Nanobody replacements against a Methanomassiliicoccales VOC domain-containing protein

The nanobody covers a mostly helical surface of a VOC domain-containing protein from Methanomassiliicoccales, where aspartates and glutamates lie beside a few nonpolar side chains. All structures and effects on binding described here are computed by a structure prediction model, and none is measured.

Target sequence: MHLQCQGEGGPPGTHWTDAVLSSQENVVSMPIGDPMGSNEPLLEKGRLTRVWMTTVPVSNMDDALEFYMEALGLELRRREGDWAELGPNEPLGKVALYVPGKNDVRKPGGPTGIVFSCDSMYDLHRELVDEGVVFKMKPEKQPWGGLLAIFLDEDGNELMVMEHPDRYRK

Starting nanobody: QVQLVESGGGLVRPGGSLRLSCAASGSSISSYIMGWYRQAPGKQRELVARIRRKGVAVYADSVKGRFTISRDNAKNAVYLQMNSLKPEDTAVYYCNADIVTDPRANYWGQGTQVTVSS

Computed backbone of the complex, before any changes:
Amino acid sequence: MHLQCQGEGGPPGTHWTDAVLSSQENVVSMPIGDPMGSNEPLLEKGRLTRVWMTTVPVSNMDDALEFYMEALGLELRRREGDWAELGPNEPLGKVALYVPGKNDVRKPGGPTGIVFSCDSMYDLHRELVDEGVVFKMKPEKQPWGGLLAIFLDEDGNELMVMEHPDRYRK
Amino acid sequence: QVQLVESGGGLVRPGGSLRLSCAASGSSISSYIMGWYRQAPGKQRELVARIRRKGVAVYADSVKGRFTISRDNAKNAVYLQMNSLKPEDTAVYYCNADIVTDPRANYWGQGTQVTVSS
Repeated sequence: MHLQCQGEGGPPGTHWTDAVLSSQENVVSMPIGDPMGSNEPLLEKGRLTRVWMTTVPVSNMDDALEFYMEALGLELRRREGDWAELGPNEPLGKVALYVPGKNDVRKPGGPTGIVFSCDSMYDLHRELVDEGVVFKMKPEKQPWGGLLAIFLDEDGNELMVMEHPDRYRK
Repeated sequence: QVQLVESGGGLVRPGGSLRLSCAASGSSISSYIMGWYRQAPGKQRELVARIRRKGVAVYADSVKGRFTISRDNAKNAVYLQMNSLKPEDTAVYYCNADIVTDPRANYWGQGTQVTVSS
């Protein structure tokens, strides 16, 4: 399992091990509920909390980081070799880039399922075109009311972006 | 680790052209995003053009259509072709090399003066 609970760049490979070894951290290992004032760990249910990251297979990490950071303006949060985490805003919405191993069924290219949001689609489109970004679908109002575009990274991964739906415009 | 030396500056009349060169040594520029910046007296240094490792170039609005950045990794050099020069292009022009993921990998040349005057 490669996903990390820290999100904000805890040291690789050491954080959870250190917490386990510190004995007092065993009580904190069940973070659902009241973590600081009341502690009832034996009866608490584990729960999914939120979508933390989406993963995108890339062919070369250095090339991909240059694109995602320079052309798309995403911030690098953490990198370990062939794994990198990028975020447009501090606590949410991370994209994780990885280079698939030889036995990995995922290959770079194709739909990713990612939908970014933007405040100004036509300004964003202009900026991305200036950065050399290729659009599979230029900004278009969809029959269901959304203003949507699809652009590609350098491996052909499809990234969608949507401006606010029309139902919020009035 | 990379040393950058600019050349090709000079005095030119409005509407004229100059070609700036940036010769790199110590390391291959193939690992770097390369750029040209300029600084006029009393002003802050500003971006003129950047060119990514794969050759995509980005320009300041004030120079789009008039300036062209290019790189030649085999010659370890970067160029700025400046056409239709205007008096407001007068500045010291600096070559820059950086790696986006490594803030310590950010190197500058000493600059070359460009003066556009009647």

Numbering is sequential along each chain and follows no antibody scheme. At the start, the binder's CDR2 reaches target D63, E66, E70, E131 and E154, its CDR1 meets E66 and E70, and its CDR3 lies over L65, M69 and E70. Framework K64 pairs with target D130. Each step is compared with the reference, meaning the best design so far, which is initially the starting nanobody.

Step 1. The V56L variant is predicted to be a far weaker binder than the reference. In CDR2, V56 only grazes target E131 and G132, yet with leucine the model cannot place the binder reliably. The longer side chain may crowd this loop, but such light contacts do not explain so large a loss.

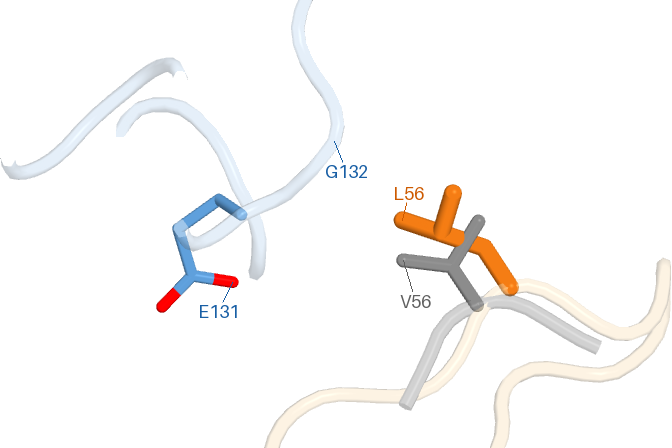
V56L beside target E131 and G132, with the old side chain gray, the new one orange and target residues blue, as in all close-ups. These views use one predicted model apiece and draw its polar contacts as dashes; a bond that most other predictions lack is treated as absent in the text.

Step 2. With K54E, predicted target engagement falls far below the reference. This CDR2 lysine forms salt bridges with target D63 and E154, and the variant has no dependable bound position. Glutamate would put a negative charge between these carboxylates, probably turning attraction into repulsion.

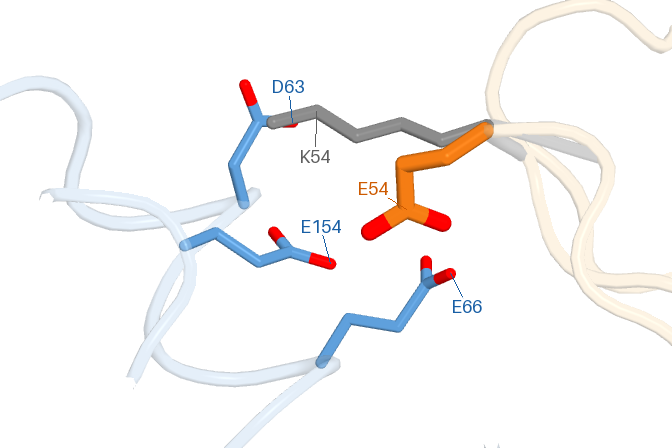
K54E laid onto the earlier design's pose, with target D63, E66 and E154.

Step 3. According to the structural model, I33L increases binding to the target. Both side chains rest against target E66 and E70 from CDR1. Elsewhere, binder R50 gains a salt bridge to target E131, while the bridges from R53 to target E66 and from K54 to target D63 disappear. Leucine's different branching may settle the loops better, although this mixed exchange does not clearly explain the gain. I33L enters the reference.

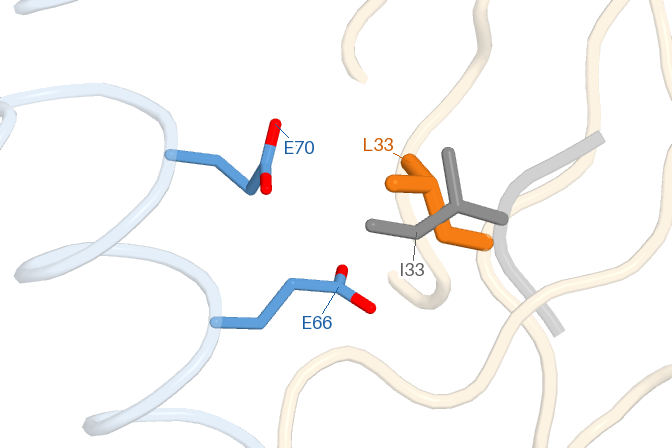
I33L with target E66 and E70.

Step 4. The R53N variant is expected to bind far more weakly than the reference. R53, in CDR2, pairs with target D63, lies against E66 and hydrogen-bonds to it through its own backbone. With asparagine, no reliable complex emerges. A short, neutral amide presumably cannot supply arginine's reach or charge.

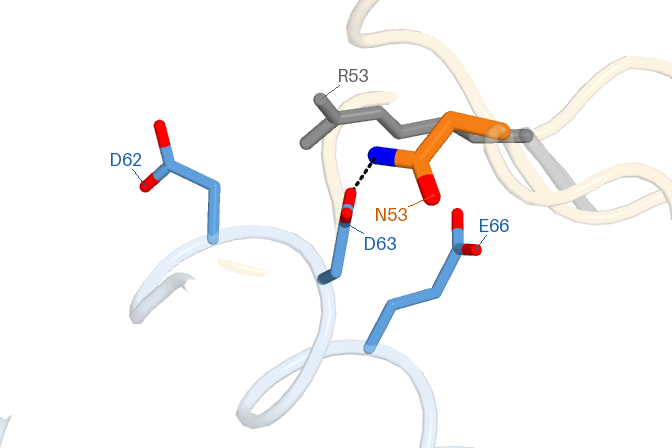
R53N with target D62, D63 and E66.

Step 5. Together, V58I and V100A sharply reduce predicted engagement. In the reference, V58 in CDR2 touches target E131, and V100 in CDR3 covers target E66 and E70. The variant's placement is uncertain. Added bulk at 58 or lost packing at 100 could be responsible, and this step cannot separate them.

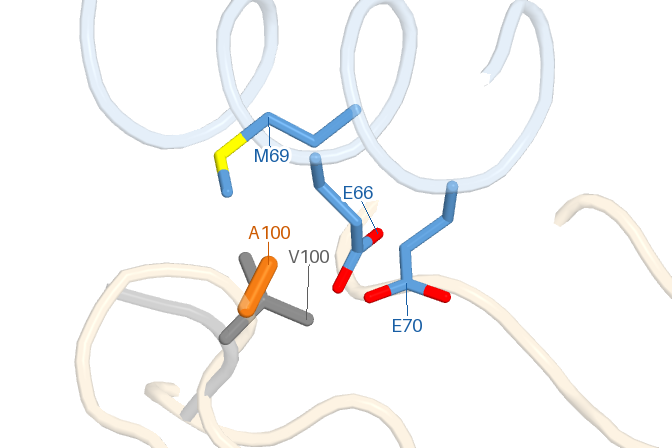
V100A with target E66, M69 and E70.

Step 6. In the model, V58K increases binding to the target. Lysine keeps the contact that valine makes with target E131 and adds a salt bridge to it. Its hydrocarbon stem and charged tip probably suit a glutamate better than a wholly nonpolar group does. V58K joins I33L in the reference.

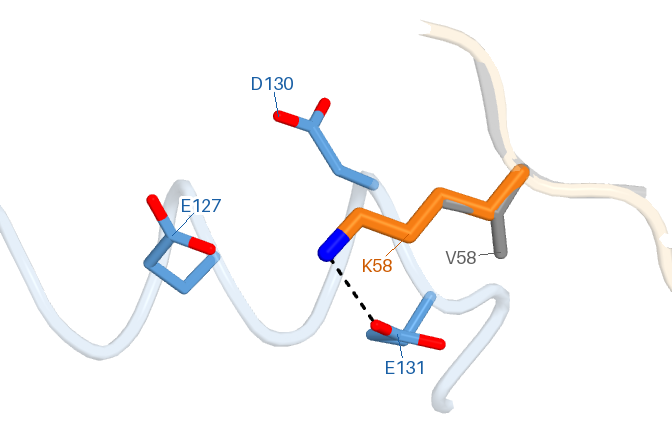
V58K with target E127, D130 and E131.

Step 7. The R53I variant is a far weaker predicted binder than the reference. R53 now forms salt bridges with both target D62 and D63, while still meeting E66. Isoleucine leaves the model without a trustworthy complex, suggesting that nonpolar bulk cannot stand in for a positive charge beside these aspartates.

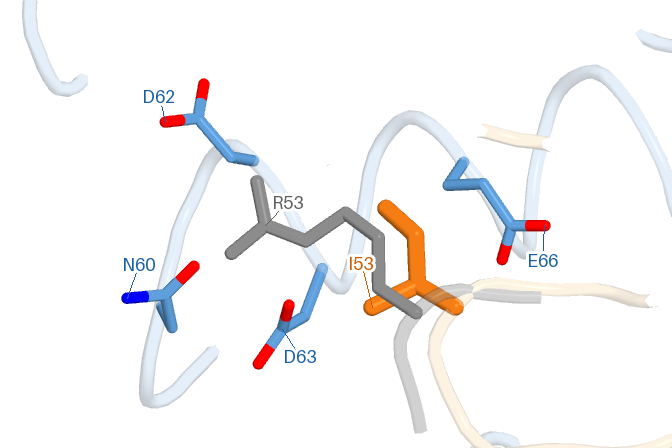
R53I with target N60, D62, D63 and E66.

Step 8. With K54R, computed engagement is comparable to the reference. Arginine preserves lysine's contact with target D63 and its salt bridge to E154, and also lies against E154. Either long, positive side chain appears to serve here. The reference keeps K54.

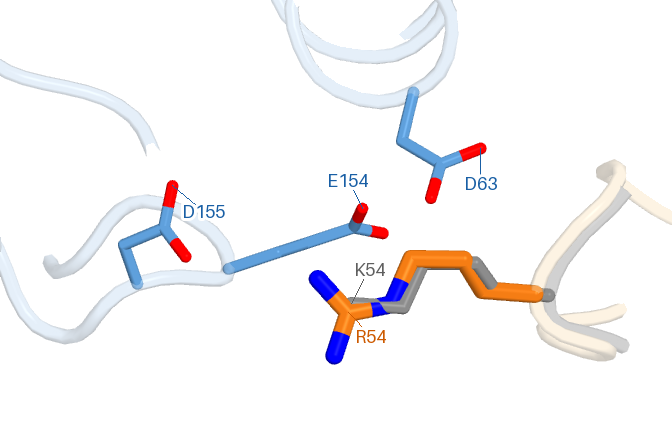
K54R with target D63, E154 and D155.

Step 9. According to the model, K54H greatly decreases binding. Histidine still touches target D63 and hydrogen-bonds to it, but the salt bridge to E154 is gone. Binder L33 also leaves target E66, and R52 loses its bridge to target E131. New contacts from K58 to target E127 and from V100 to target M69 do not compensate. Histidine is shorter and mostly neutral, so the results at 54 all point to a need for positive charge that reaches E154.

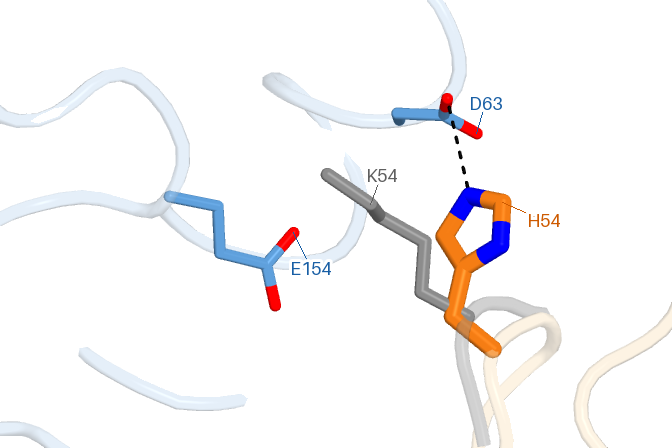
K54H with target D63 and E154.

Step 10. The R53N variant, this time in a design carrying K58, is again predicted to bind far more weakly than the reference. Arginine's bridges to target D62 and D63 are removed, and no convincing complex forms. The positive charge added at 58 apparently cannot make up for its loss at 53.

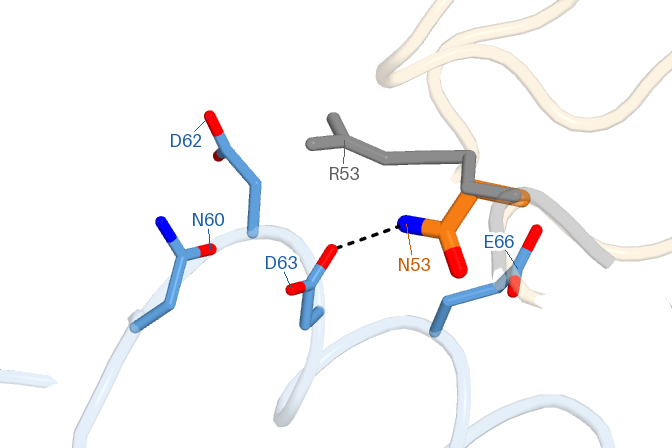
R53N with target N60, D62, D63 and E66.

Step 11. Combining R52N and R53L lowers predicted engagement drastically. R52, also in CDR2, lies against target E66, hydrogen-bonds to the backbone of E131 and forms salt bridges with E131 and E154, while R53 holds target D62 and D63. With both charges gone, the binder's position is unresolved. Neither replacement can be assigned the loss alone.

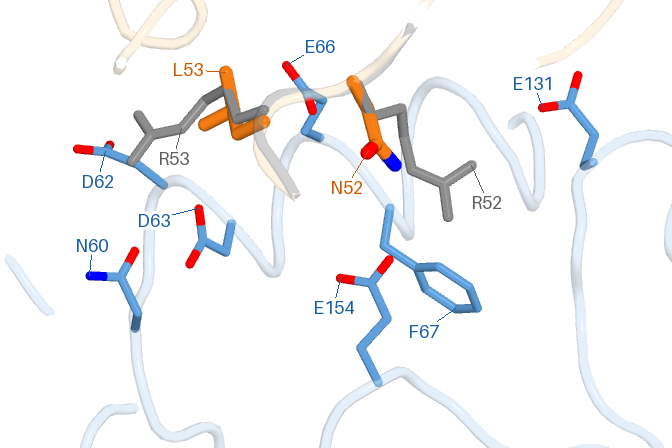
R52N and R53L laid onto the earlier design's pose, with target N60, D62, D63, E66, F67, E131 and E154.

Step 12. The structural model indicates that R50N strongly decreases binding. R50, in CDR2, spans target E70 and E131 through salt bridges, whereas asparagine keeps only a hydrogen bond to E70. Binder L33 and V100 also lose contact with target E66 and E70, respectively. Arginine's length and charge seem to tie the two parts of the site together.

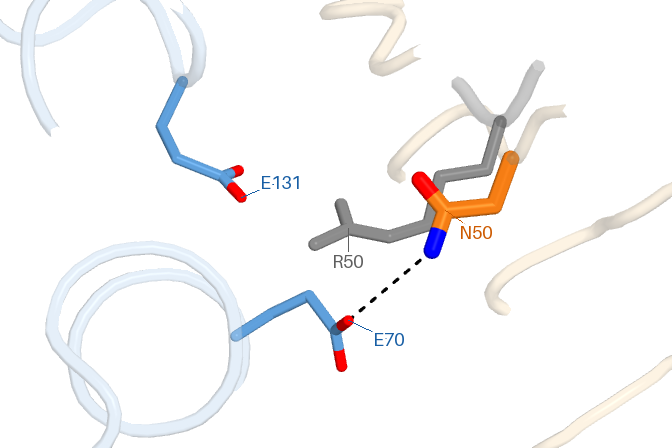
R50N with target E70 and E131.

Step 13. The variant with R53Y and D102S is a much weaker predicted binder than the reference. Tyrosine retains the contacts with target D62 and E66, including the backbone hydrogen bond, but makes no salt bridges. In CDR3, D102 has no lasting partner, and serine merely brushes target R79. The binder shifts: R52 trades its bridge to target E131 for one to E66, K54 pairs with target D63, R50 loses its bridge to target E70, and L33 leaves target E66. Lost charge at 53 would fit the earlier steps, but D102S may contribute.

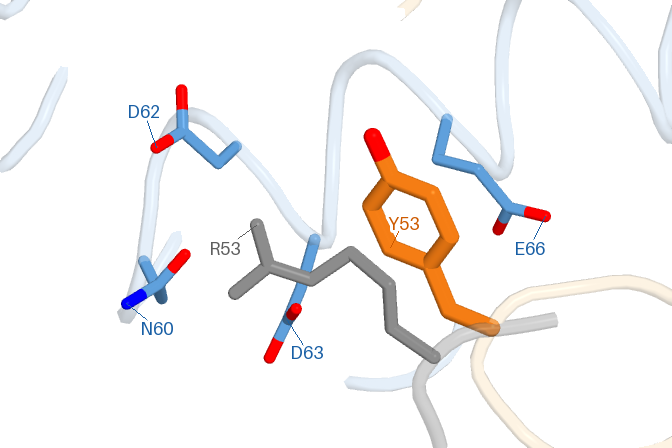
R53Y with target N60, D62, D63 and E66.

Step 14. With R50I, modelled engagement is far below the reference. Isoleucine can reproduce neither salt bridge to target E70 and E131, and the model finds no dependable arrangement. Polar and nonpolar replacements both fare badly at 50, which suggests that charge and reach are what matter.

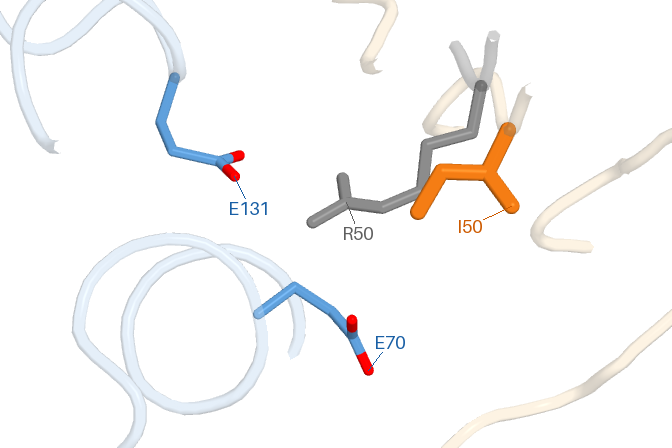
R50I with target E70 and E131.

Step 15. According to the model, R52G greatly decreases binding. Glycine removes the side chain that meets target E66, E131 and E154, and the complex becomes uncertain. This time the loss belongs to position 52 alone, though it could reflect missing charge, missing packing or a more flexible loop.

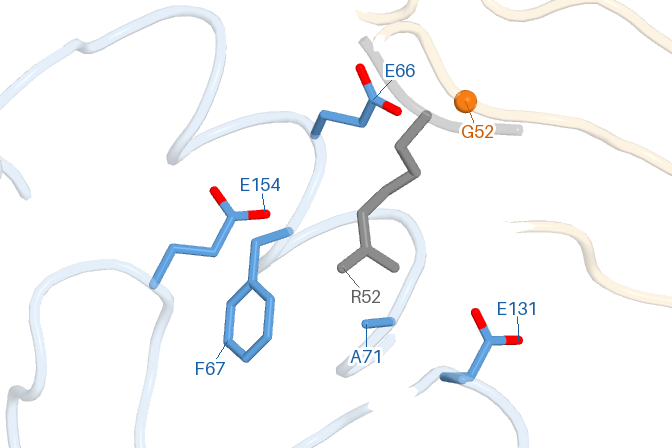
R52G with target E66, F67, A71, E131 and E154.

Step 16. The T101M variant is predicted to be a weaker binder than the reference, by a smaller margin than the earlier losses. In CDR3, threonine sits against target L65 and L76, while methionine keeps L65 but exchanges L76 for D62. Binder V100 loses target E70 and gains M69, and K58 gains a bridge to target E127. The compact threonine probably fits the leucine patch better than a long chain extending toward an aspartate.

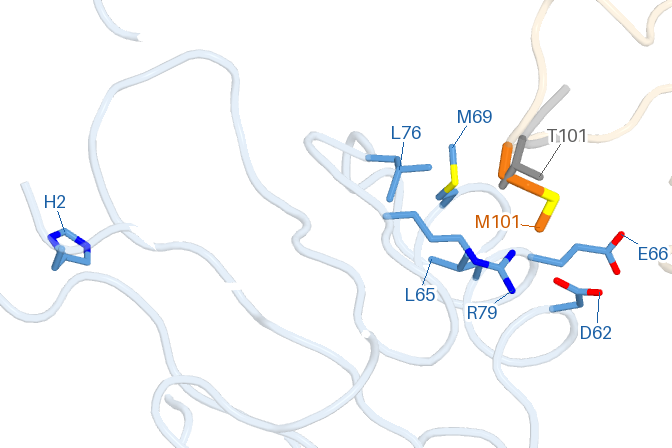
T101M with target H2, D62, L65, E66, M69, L76 and R79.

Step 17. Together, D98R and R104K improve predicted engagement over the reference. Neither CDR3 position has a persistent target contact beforehand. R98 now forms a salt bridge with target E70, while K104 remains unengaged. Binder V100 moves from target E70 to M69, and R52 loses its bridge to target E131. Swapping a negative charge for a positive one near E70 is a plausible cause, but neither replacement is tested alone. Both are carried forward.

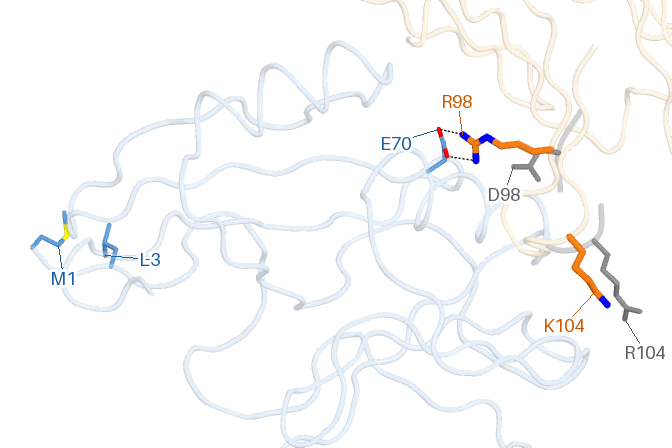
D98R and R104K with target M1, L3 and E70.

The best design overall carries I33L, V58K, D98R and R104K. It is predicted to bind far better than the starting nanobody, with moderate confidence in the modelled interface.

Final nanobody: QVQLVESGGGLVRPGGSLRLSCAASGSSISSYLMGWYRQAPGKQRELVARIRRKGVAKYADSVKGRFTISRDNAKNAVYLQMNSLKPEDTAVYYCNARIVTDPKANYWGQGTQVTVSS

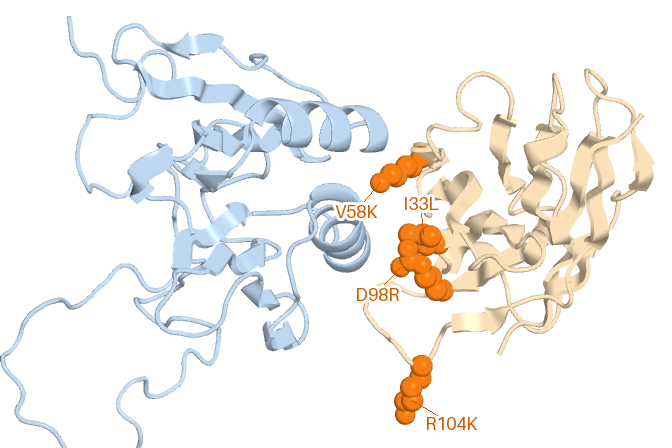
The whole final complex, with the target pale blue, the binder pale orange and side chains that differ from the start as orange spheres.

Against this acidic surface, the predictions favor long, positive side chains, above all in CDR2. In the final design, R50 spans target E70 and E131, R52 meets E66 and E154, and R53 engages D62, D63 and E66. Position 54 accepts lysine or arginine facing target E154, and lysine at 58 reaches target E127 and E131. Arginine at 98, supported only together with K104, gives target E70 another partner. Framework K64 pairs with target D130, although binder D61 puts a like charge close by, and neither position is tested.

Around these charges, the predictions favor modestly sized side chains: leucine at 33 against target E66 and E70, valine at 56, and threonine at 101 against target L65 and L76. V100 covers target E66 and M69, but its contribution is not isolated. The replacements to avoid, on these predictions, are neutral residues at 50, 52 and 53, glutamate or histidine at 54, leucine at 56 and methionine at 101. Where a salt bridge is lost at 50 or 54, a hydrogen bond to the same surface does not appear to replace it.